# Designing a nanobody against an archaeal ArsR-type protein

The target is an HTH arsR-type domain-containing protein from a Candidatus Bathyarchaeota archaeon.

Target sequence: MNEDLLIKALASPGRLKILRLLFQEKELNISQVGKKVKLPYKSVNQHLKILKKVGFVEEEKIGRIRIFRVKEENKKCEILRKLFET

Starting nanobody, numbered sequentially along the chain: QVQLQESGGGLVQTGGSLRLSCKASGRTSSILRVAWSRQAPGKQREFVASIRWDTGITYYSGSVKGRFTVSRDNAKETVYLQMNDLKPEDSAVYYCAAAPKTRSDFDIDNVDYWGRGTQVTVSS

Here is the predicted structure of the unmutated complex.
């Protein structure tokens, strides 16, 4: 694990809220994420970019719809899932 | 891999209905999502609707929301597009495509799946 990337991923309250939200939902588009965490698109987009880079989140595009979900094959995601469930 | 075949197109009057079918065969367990797109002559292909294979979560383009419904029949491994209140601007060739589970950054608009499609023609 690159500890510096993990620290960056977890160092933002907004980014943690997005990650928790995606663990609770099967998937969300970027508009839904923004509405649910009450952050503007630019901020949400930057947070999701970081979460993708560190390997916690993956993106799918369907037309103009950008869909995000937890990258389930990443074993560190299971640790985070258990943390958010308490 | 996965093969997809569209059917059910035809000629219908404005206000009418059609149901398109997208029959999947082969390694259908690898499918994450099925999406419908359409292309009218001289226009760019556009997203219409999609359904997630395992959860049934759906998305619709704004132009069809409220009029079209996408669904899946697990026993027949078929995805349907129910098109109601059809308008002349819905006239197009309709295509379906599958997003595979193995790709983490899949863009349905850039896949090379373009089969023959099925023609929908809505007359006045």
């Amino acid at each position: 694990m690159n500890e510096d990337l993990l620290i960056k991923a977890l160092a933002s309250p907004g980014r943690l809220k997005i990650l928790r939200l995606l663990f609770q939902e099967k998937e969300l588009n970027i508009s839904q994420v923004g509405k649910k965490v009450k952050l503007p698109y630019k901020s949400v987009n930057q947070h999701l970019k970081i979460l993708k880079k560190v390997g916690f989140v993956e993106e799918e595009k369907i037309g103009r719809i950008r869909i995000f979900r937890v990258k389930e094959e990443n074993k560190k995601c299971e640790i985070l899932r258990k943390l958010f469930e308490t | 891999q996965v093969q997809l075949q569209e059917s059910g197109g035809g000629l219908v009057q404005t206000g009418g209905s059609l149901r398109l079918s997208c029959k999947a065969s082969g390694r259908t367990s690898s499918i994450l999502r099925v999406a419908w797109s359409r292309q009218a002559p001289g226009k760019q292909r556009e997203f219409v609707a999609s359904i997630r294979w395992d959860t049934g979560i759906t998305y619709y383009s704004g132009s069809v929301k409220g009029r079209f419904t996408v669904s899946r029949d697990n026993a027949k491994e078929t995805v349907y597009l129910q098109m109601n209140d059809l308008k002349p601007e819905d006239s197009a060739v309709y295509y379906c495509a599958a997003a595979p589970k193995t790709r983490s950054d899949f863009d349905i608009d850039n896949v090379d799946y373009w089969g023959r499609g099925t023609q929908v023609t809505v007359s006045s």

Every structure and binding outcome here comes from computation, not from experiment.

1. If we change the binder's Leu32 to Phe and Ala99 to Asn, should we expect an improvement? Yes, better binding is predicted. In CDR1, Leu32 only grazes the target's Glu60 and Arg69, whereas Phe32 rests against Arg69, as aromatic rings often do with arginine. In CDR3, Asn99 gives up alanine's faint touch on target Glu60. The ring is the likelier contributor, but neither substitution is tested alone. Both enter the reference, the best design so far, on which each new step builds.

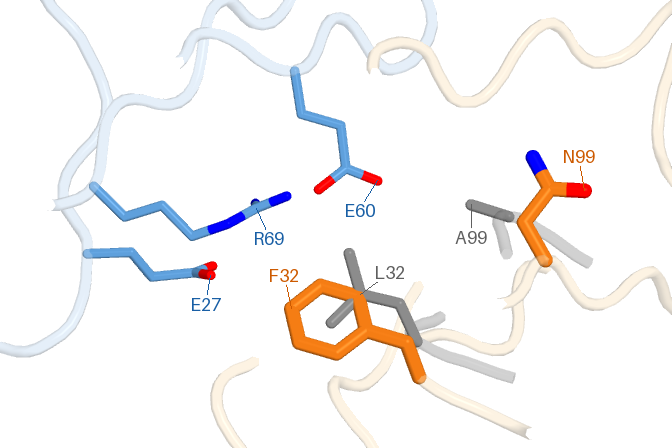
Leu32 to Phe and Ala99 to Asn near target Glu27, Glu60 and Arg69, with old side chains gray, new ones orange and target residues blue. In every panel, a dashed line is a polar contact in that particular model; the description keeps to bonds found in a majority of the models.

2. Is binding lost with Arg52 to Tyr and Tyr59 to Glu? Yes, predicted binding declines sharply. In the reference, both CDR2 residues engage the target's Glu27, Arg52 through a salt bridge and Tyr59 through a hydrogen bond. Tyr59 also lies against target Asn29, Ile65 and Ile67. The variant cannot be placed reliably, but removing a positive charge and adding a negative one beside a glutamate is plausibly costly.

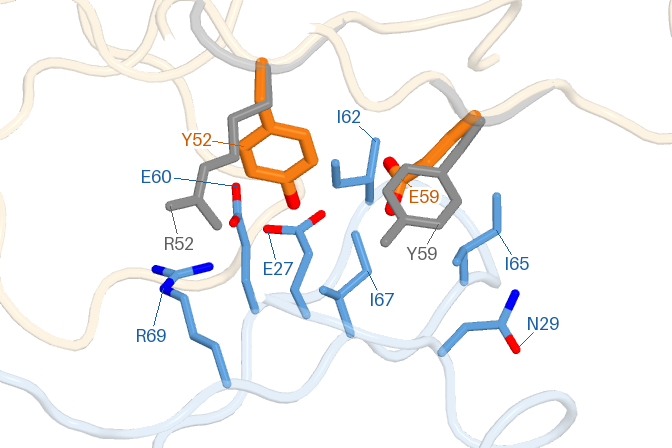
Arg52 to Tyr and Tyr59 to Glu, overlaid on the reference pose near target Glu27, Asn29, Ile65 and Ile67.

3. What would you expect Phe32 to Gln and Ile57 to His to do to binding strength, if anything? They are predicted to weaken it greatly. Phe32 normally leans on the target's Arg69, and Ile57 in CDR2 on its Lys26 and Glu27. More polar side chains may fit these spots poorly, though without a dependable model of the variant we cannot trace its contacts. Neither substitution is kept.

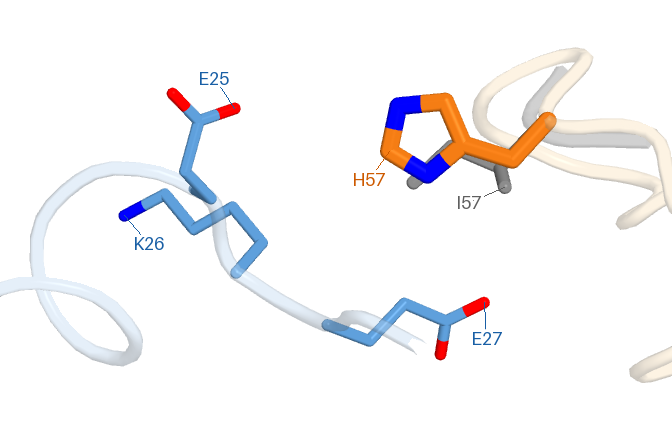
Ile57 to His beside target Glu25, Lys26 and Glu27.

4. True or false: with Arg52 to Ile and Ile57 to Leu, the binder no longer binds as well as the reference? True, it is predicted to bind far less well. Again no trustworthy arrangement emerges. Leucine keeps position 57 hydrophobic, but isoleucine at 52 cannot form the salt bridge to target Glu27. The lost charge is therefore the main suspect, although this pair cannot establish that.

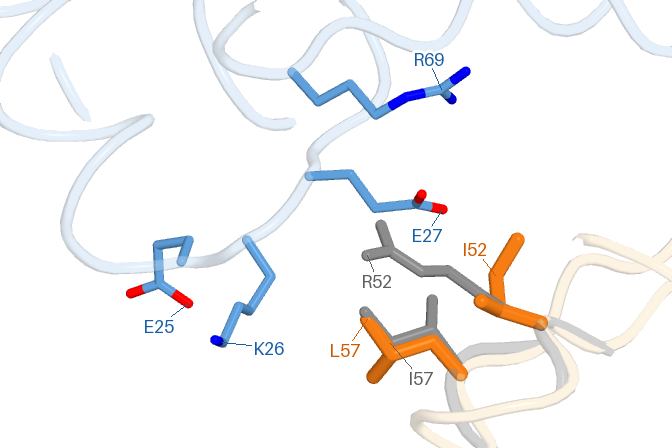
Arg52 to Ile and Ile57 to Leu, overlaid on the reference pose near target Glu25, Lys26, Glu27 and Arg69.

5. If we introduce Arg103 to Lys and Phe106 to Trp, should the binder improve? Yes, improvement is expected. Position 103 in CDR3 has no lasting contact with either side chain. Phe106 touches the target's Ile62 and shares a backbone hydrogen bond with its Lys61. Trp106 lacks that bond in this model but spans target Glu60 and Ile62, suggesting that a larger ring covers this strand better. Both substitutions join the reference.

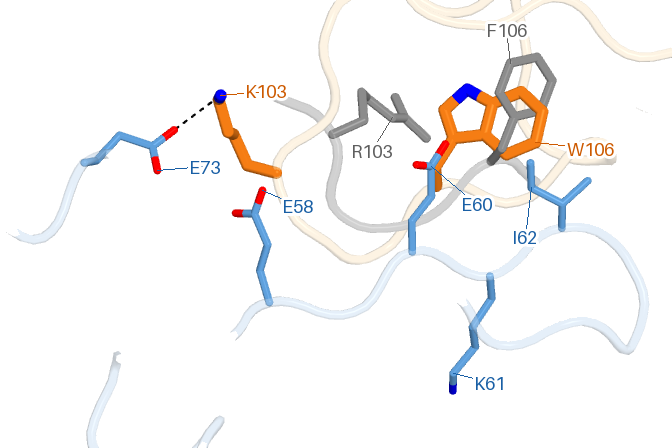
Arg103 to Lys and Phe106 to Trp with target Glu58, Glu60, Lys61 and Ile62.

6. Does binding suffer with Ile57 to Met? Yes, computed binding declines. Both side chains sit against the target's Glu27, so the contacts do not explain the difference. The reference keeps Ile57.

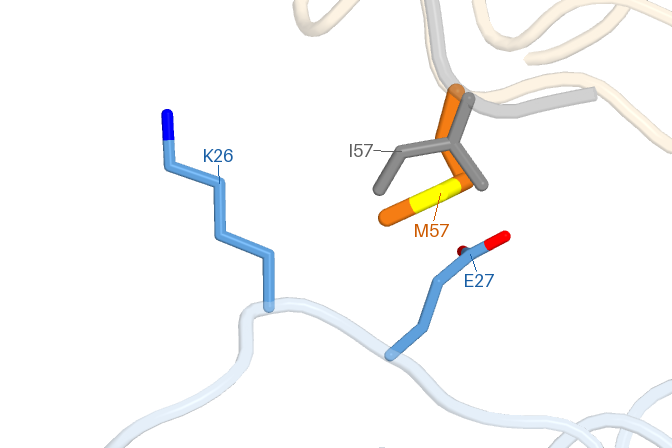
Ile57 to Met beside target Lys26 and Glu27.

7. What effect, if any, would you expect from Ser50 to Pro? It is predicted to strengthen binding. Ser50 in CDR2 hardly reaches the target's Ile62, while Pro50 nestles against both Ile62 and Ile65. Its nonpolar ring probably suits these isoleucines better than a hydroxyl does. The gain comes even though the binder's Arg33 and framework Phe47 give up some nearby packing. Pro50 is carried forward.

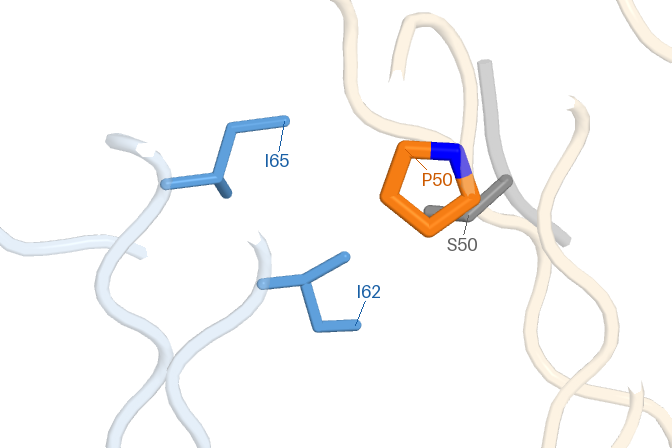
Ser50 to Pro beside target Ile62 and Ile65.

8. True or false: Phe32 to Trp and Lys101 to Arg leave the binder weaker than the reference? False, it is predicted to bind about as well. Trp32 stays against the target's Arg69 and adds a hydrogen bond to its Glu60. Lys101 in CDR3 sits near the like charge of that arginine, whereas Arg101 has no persistent partner. These changes look helpful but bring no clear gain, so the reference stands.

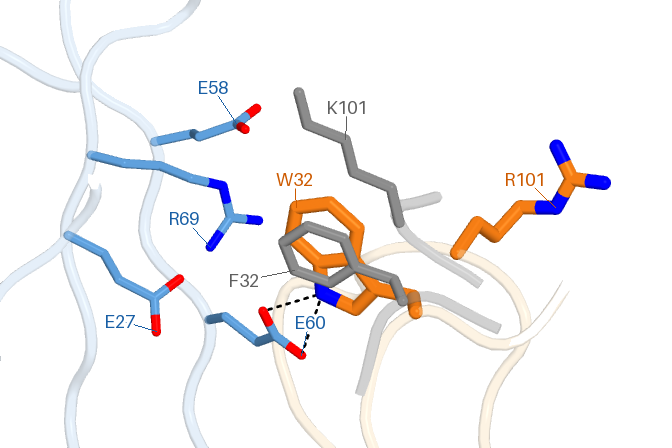
Phe32 to Trp and Lys101 to Arg with target Glu27, Glu58, Glu60 and Arg69.

9. Should we expect Thr55 to Tyr and Asp105 to His to improve the binder? No, expect no meaningful change. Tyr55 in CDR2 keeps threonine's contact with target Lys26 and adds a hydrogen bond to it. His105 in CDR3 settles against target Lys61, which Asp105 only brushes, but the binder's Trp106 loses its packing there. Gains and losses may cancel, and neither substitution is retained.

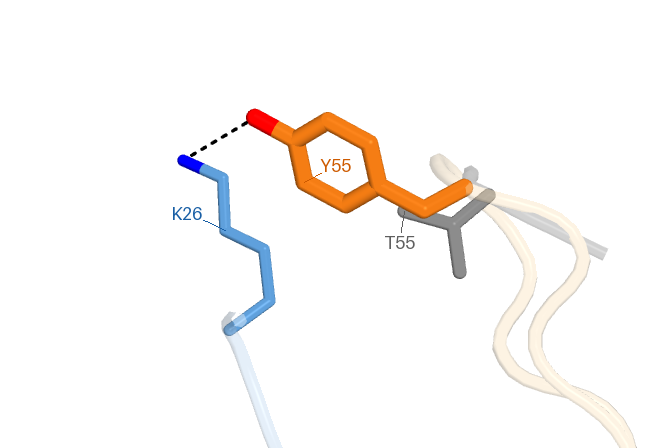
Thr55 to Tyr beside target Lys26.

10. Is binding lost with Ile57 to Lys and Ser104 to Asn? No, it is predicted to be preserved. Like isoleucine, Lys57 lies against target Glu27, and it adds a hydrogen bond to that residue's backbone and a salt bridge to target Glu25. Asn104 in CDR3 keeps serine's backbone bond with target Lys61 and also hydrogen-bonds to target Arg69. New polar contacts must repay the cost of shedding water, which may explain the tie. The reference is unchanged.

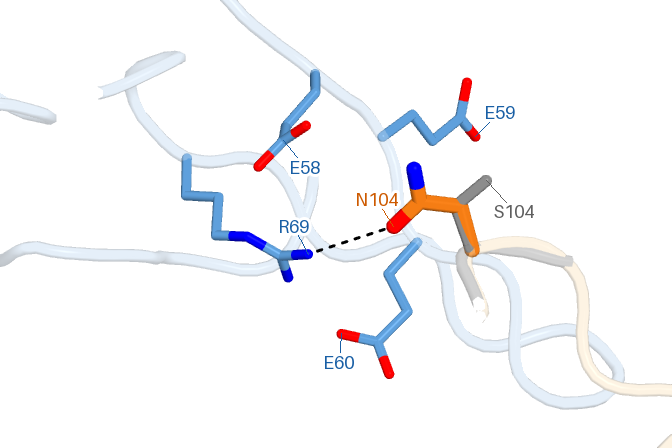
Ser104 to Asn with target Glu58, Glu59, Glu60 and Arg69.

11. What would you expect from Phe32 to Pro and Arg52 to Glu? Much weaker binding is predicted. The variant has no reliable placement, so we must reason from the reference. Glu52 would face the target's Glu27 with a repelling charge in place of a salt bridge, while Pro32 removes the aromatic ring beside target Arg69 and may distort CDR1. Either could contribute.

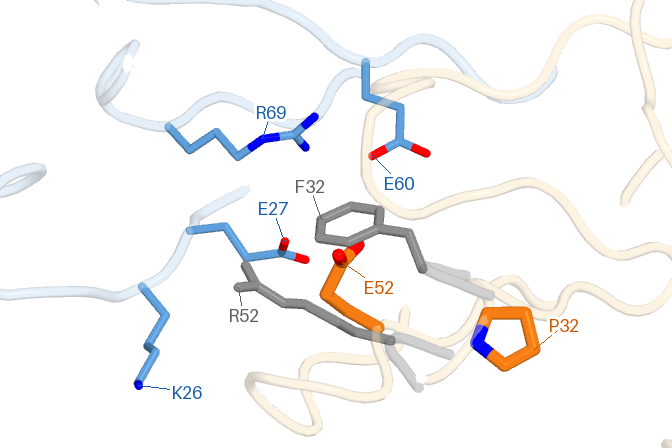
Phe32 to Pro and Arg52 to Glu, overlaid on the reference pose near target Lys26, Glu27, Glu60 and Arg69.

12. True or false: with Tyr59 to Phe, the binder falls behind the reference? False, its modelled binding is about equal. Removing the hydroxyl removes the hydrogen bond to target Glu27, but the ring still covers the target's Glu27, Asn29, Ile65 and Ile67, and now meets its Leu28. That hydrogen bond appears dispensable. With nothing gained, Tyr59 stays.

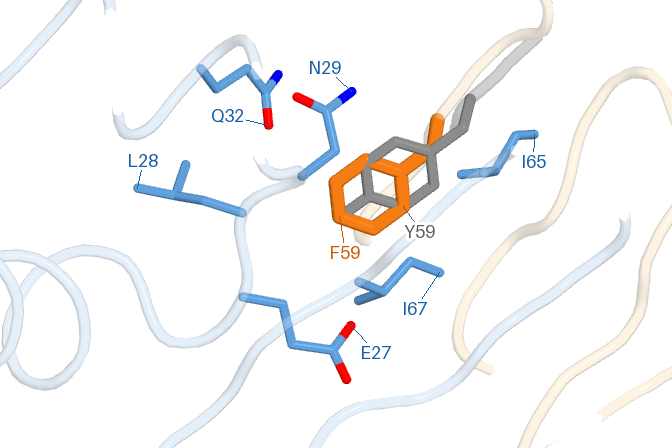
Tyr59 to Phe with target Glu27, Leu28, Asn29, Ile65 and Ile67.

13. If we change Asp105 to Gly and Trp106 to Tyr, should we expect an improvement? No, expect a decline. In the current reference, Trp106 lies across the target's Glu60, Lys61 and Ile62, hydrogen-bonds to Glu60 and pairs backbones with Lys61. Tyr106 retains only the backbone bond, and the binder's Ser104 loses its own bond to Lys61. Position 105 remains marginal at the interface. The smaller ring, a loop loosened by glycine, or both may be responsible.

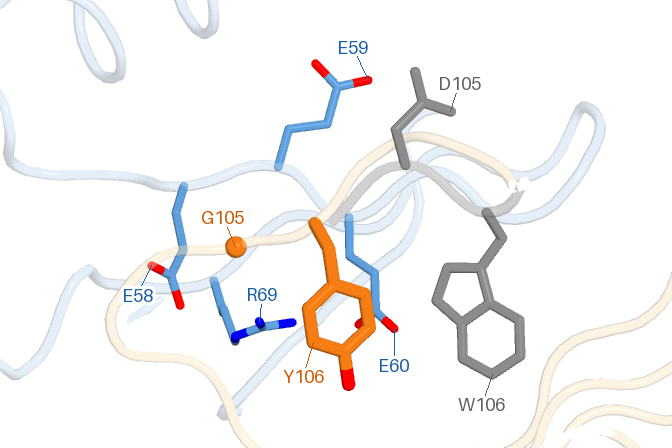
Asp105 to Gly and Trp106 to Tyr, with the reference overlaid on the new pose near target Glu58, Glu59, Glu60 and Arg69.

14. Is binding lost with Arg52 to Leu? Yes, a large decline is predicted. Leu52 still touches the target's Glu27 but cannot make the salt bridge, and the binder's Trp106 also loses its packing against target Lys61. This step isolates position 52 and suggests that nonpolar contact cannot replace the charge pair. That reading fits the steep drops with tyrosine, isoleucine and glutamate there.

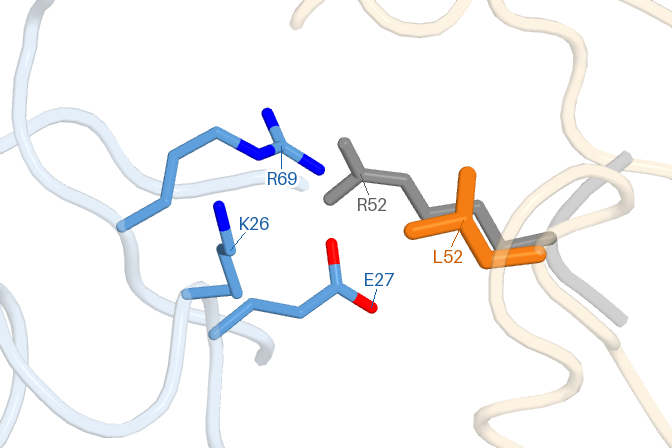
Arg52 to Leu with target Lys26, Glu27 and Arg69.

15. What would Tyr59 to Glu do to binding on its own? It is expected to weaken it. Glu59 hydrogen-bonds to the target's Asn29 and still reaches its Ile65 and Ile67, but loses contact with its Glu27. A carboxylate probably sits poorly between an acid and hydrophobic side chains. The decline is milder than in step 2, where Arg52 is also replaced.

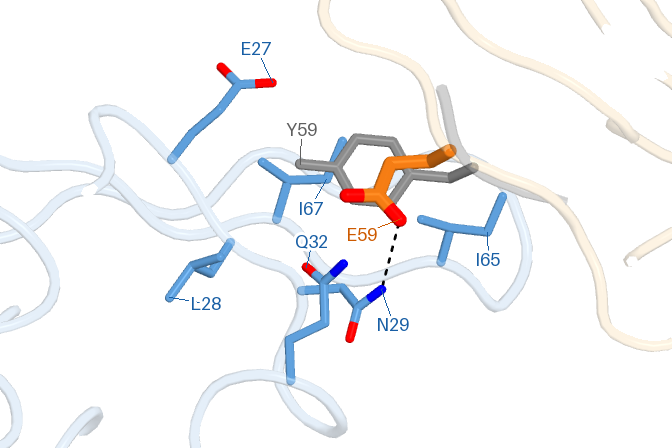
Tyr59 to Glu with target Glu27, Asn29, Ile65 and Ile67.

16. True or false: with Phe32 to Asp and Arg33 to Val, the binder no longer matches the reference? True, predicted binding is far weaker. Arg33 in CDR1 forms salt bridges to the target's Glu27 and Glu60, whereas Val33 merely touches its Ile62. Asp32 gives up the contact with target Arg69 and brings a negative charge near Glu60. The binder's Arg52 now pairs with Glu60, apparently without making up the loss. Both substitutions plausibly spoil the charge match.

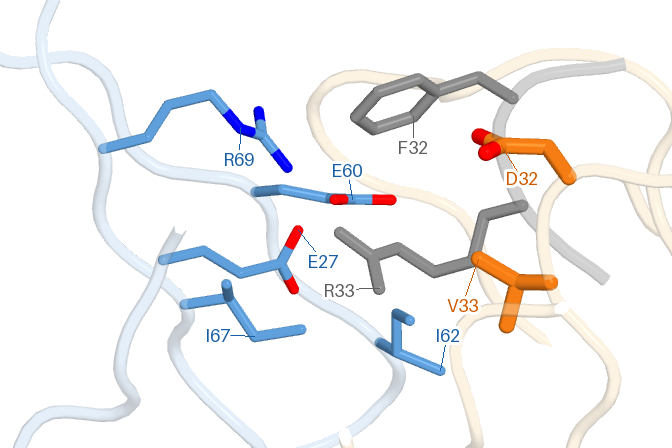
Phe32 to Asp and Arg33 to Val with target Glu27, Glu60, Ile62 and Arg69.

17. Should we expect Tyr59 to Met to improve the binder? No, expect a decline. Met59 loses the hydrogen bond to target Glu27 and touches the same residues as Phe59 in step 12. Since phenylalanine is tolerated while methionine and glutamate fall short, a flat, rigid ring seems to matter. The binder's Lys65 also comes near the target's Lys35, which may add repulsion.

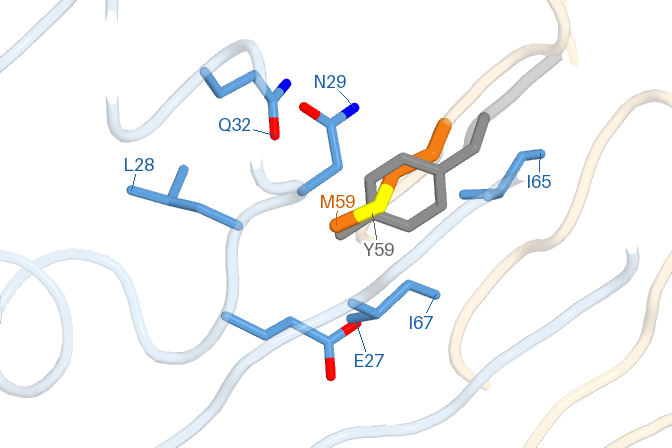
Tyr59 to Met with target Glu27, Leu28, Asn29, Ile65 and Ile67.

18. Does binding suffer with Ser104 to Ala? No, it is predicted to hold about steady. Position 104 hydrogen-bonds to the target's Lys61 from backbone to backbone, and alanine does this too. The serine hydroxyl seems unnecessary, but removing it offers no advantage, so Ser104 remains.

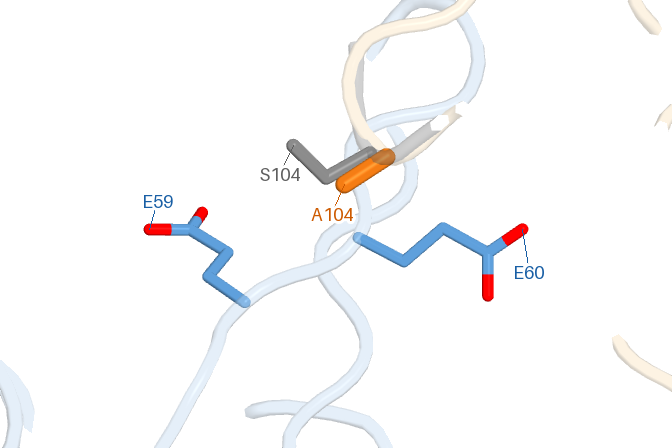
Ser104 to Ala beside target Glu59 and Glu60.

The best design overall is the reference from step 7, which is predicted to bind far better than the starting nanobody. It carries Leu32 to Phe, Ser50 to Pro, Ala99 to Asn, Arg103 to Lys and Phe106 to Trp.

Final sequence: QVQLQESGGGLVQTGGSLRLSCKASGRTSSIFRVAWSRQAPGKQREFVAPIRWDTGITYYSGSVKGRFTVSRDNAKETVYLQMNDLKPEDSAVYYCAANPKTKSDWDIDNVDYWGRGTQVTVSS

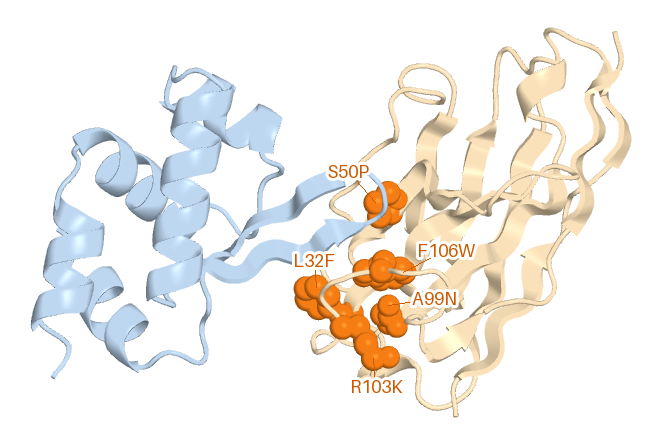
The whole final complex, with the target pale blue, the binder pale orange and side chains that differ from the start as orange spheres.

What does this target want from a binder? The predictions favor positive charge facing its Glu27 and Glu60. The binder's Arg52 pairs with the first, and Arg33 with both. The evidence is firmest for Arg52, since Arg33 is replaced only alongside its neighbor.

Around those salt bridges, the predictions favor rings on the binder: proline at 50 against target Ile62 and Ile65, and tyrosine or phenylalanine at 59 across target Glu27, Asn29, Ile65 and Ile67. Paired substitutions also point to phenylalanine or tryptophan at 32 against target Arg69, and to tryptophan at 106 along the target strand from Glu60 to Ile62. Binder positions 104 and 106 hold that strand through backbone bonds, and 104 accepts alanine as readily as serine.

The predictions argue against removing the arginines at binder positions 33 and 52, placing acidic side chains at 32, 52 or 59, and using methionine at 57 or 59. Extra polar contacts from positions 55, 57 and 104 are tolerated in the pairs tried, but bring no predicted gain in binding.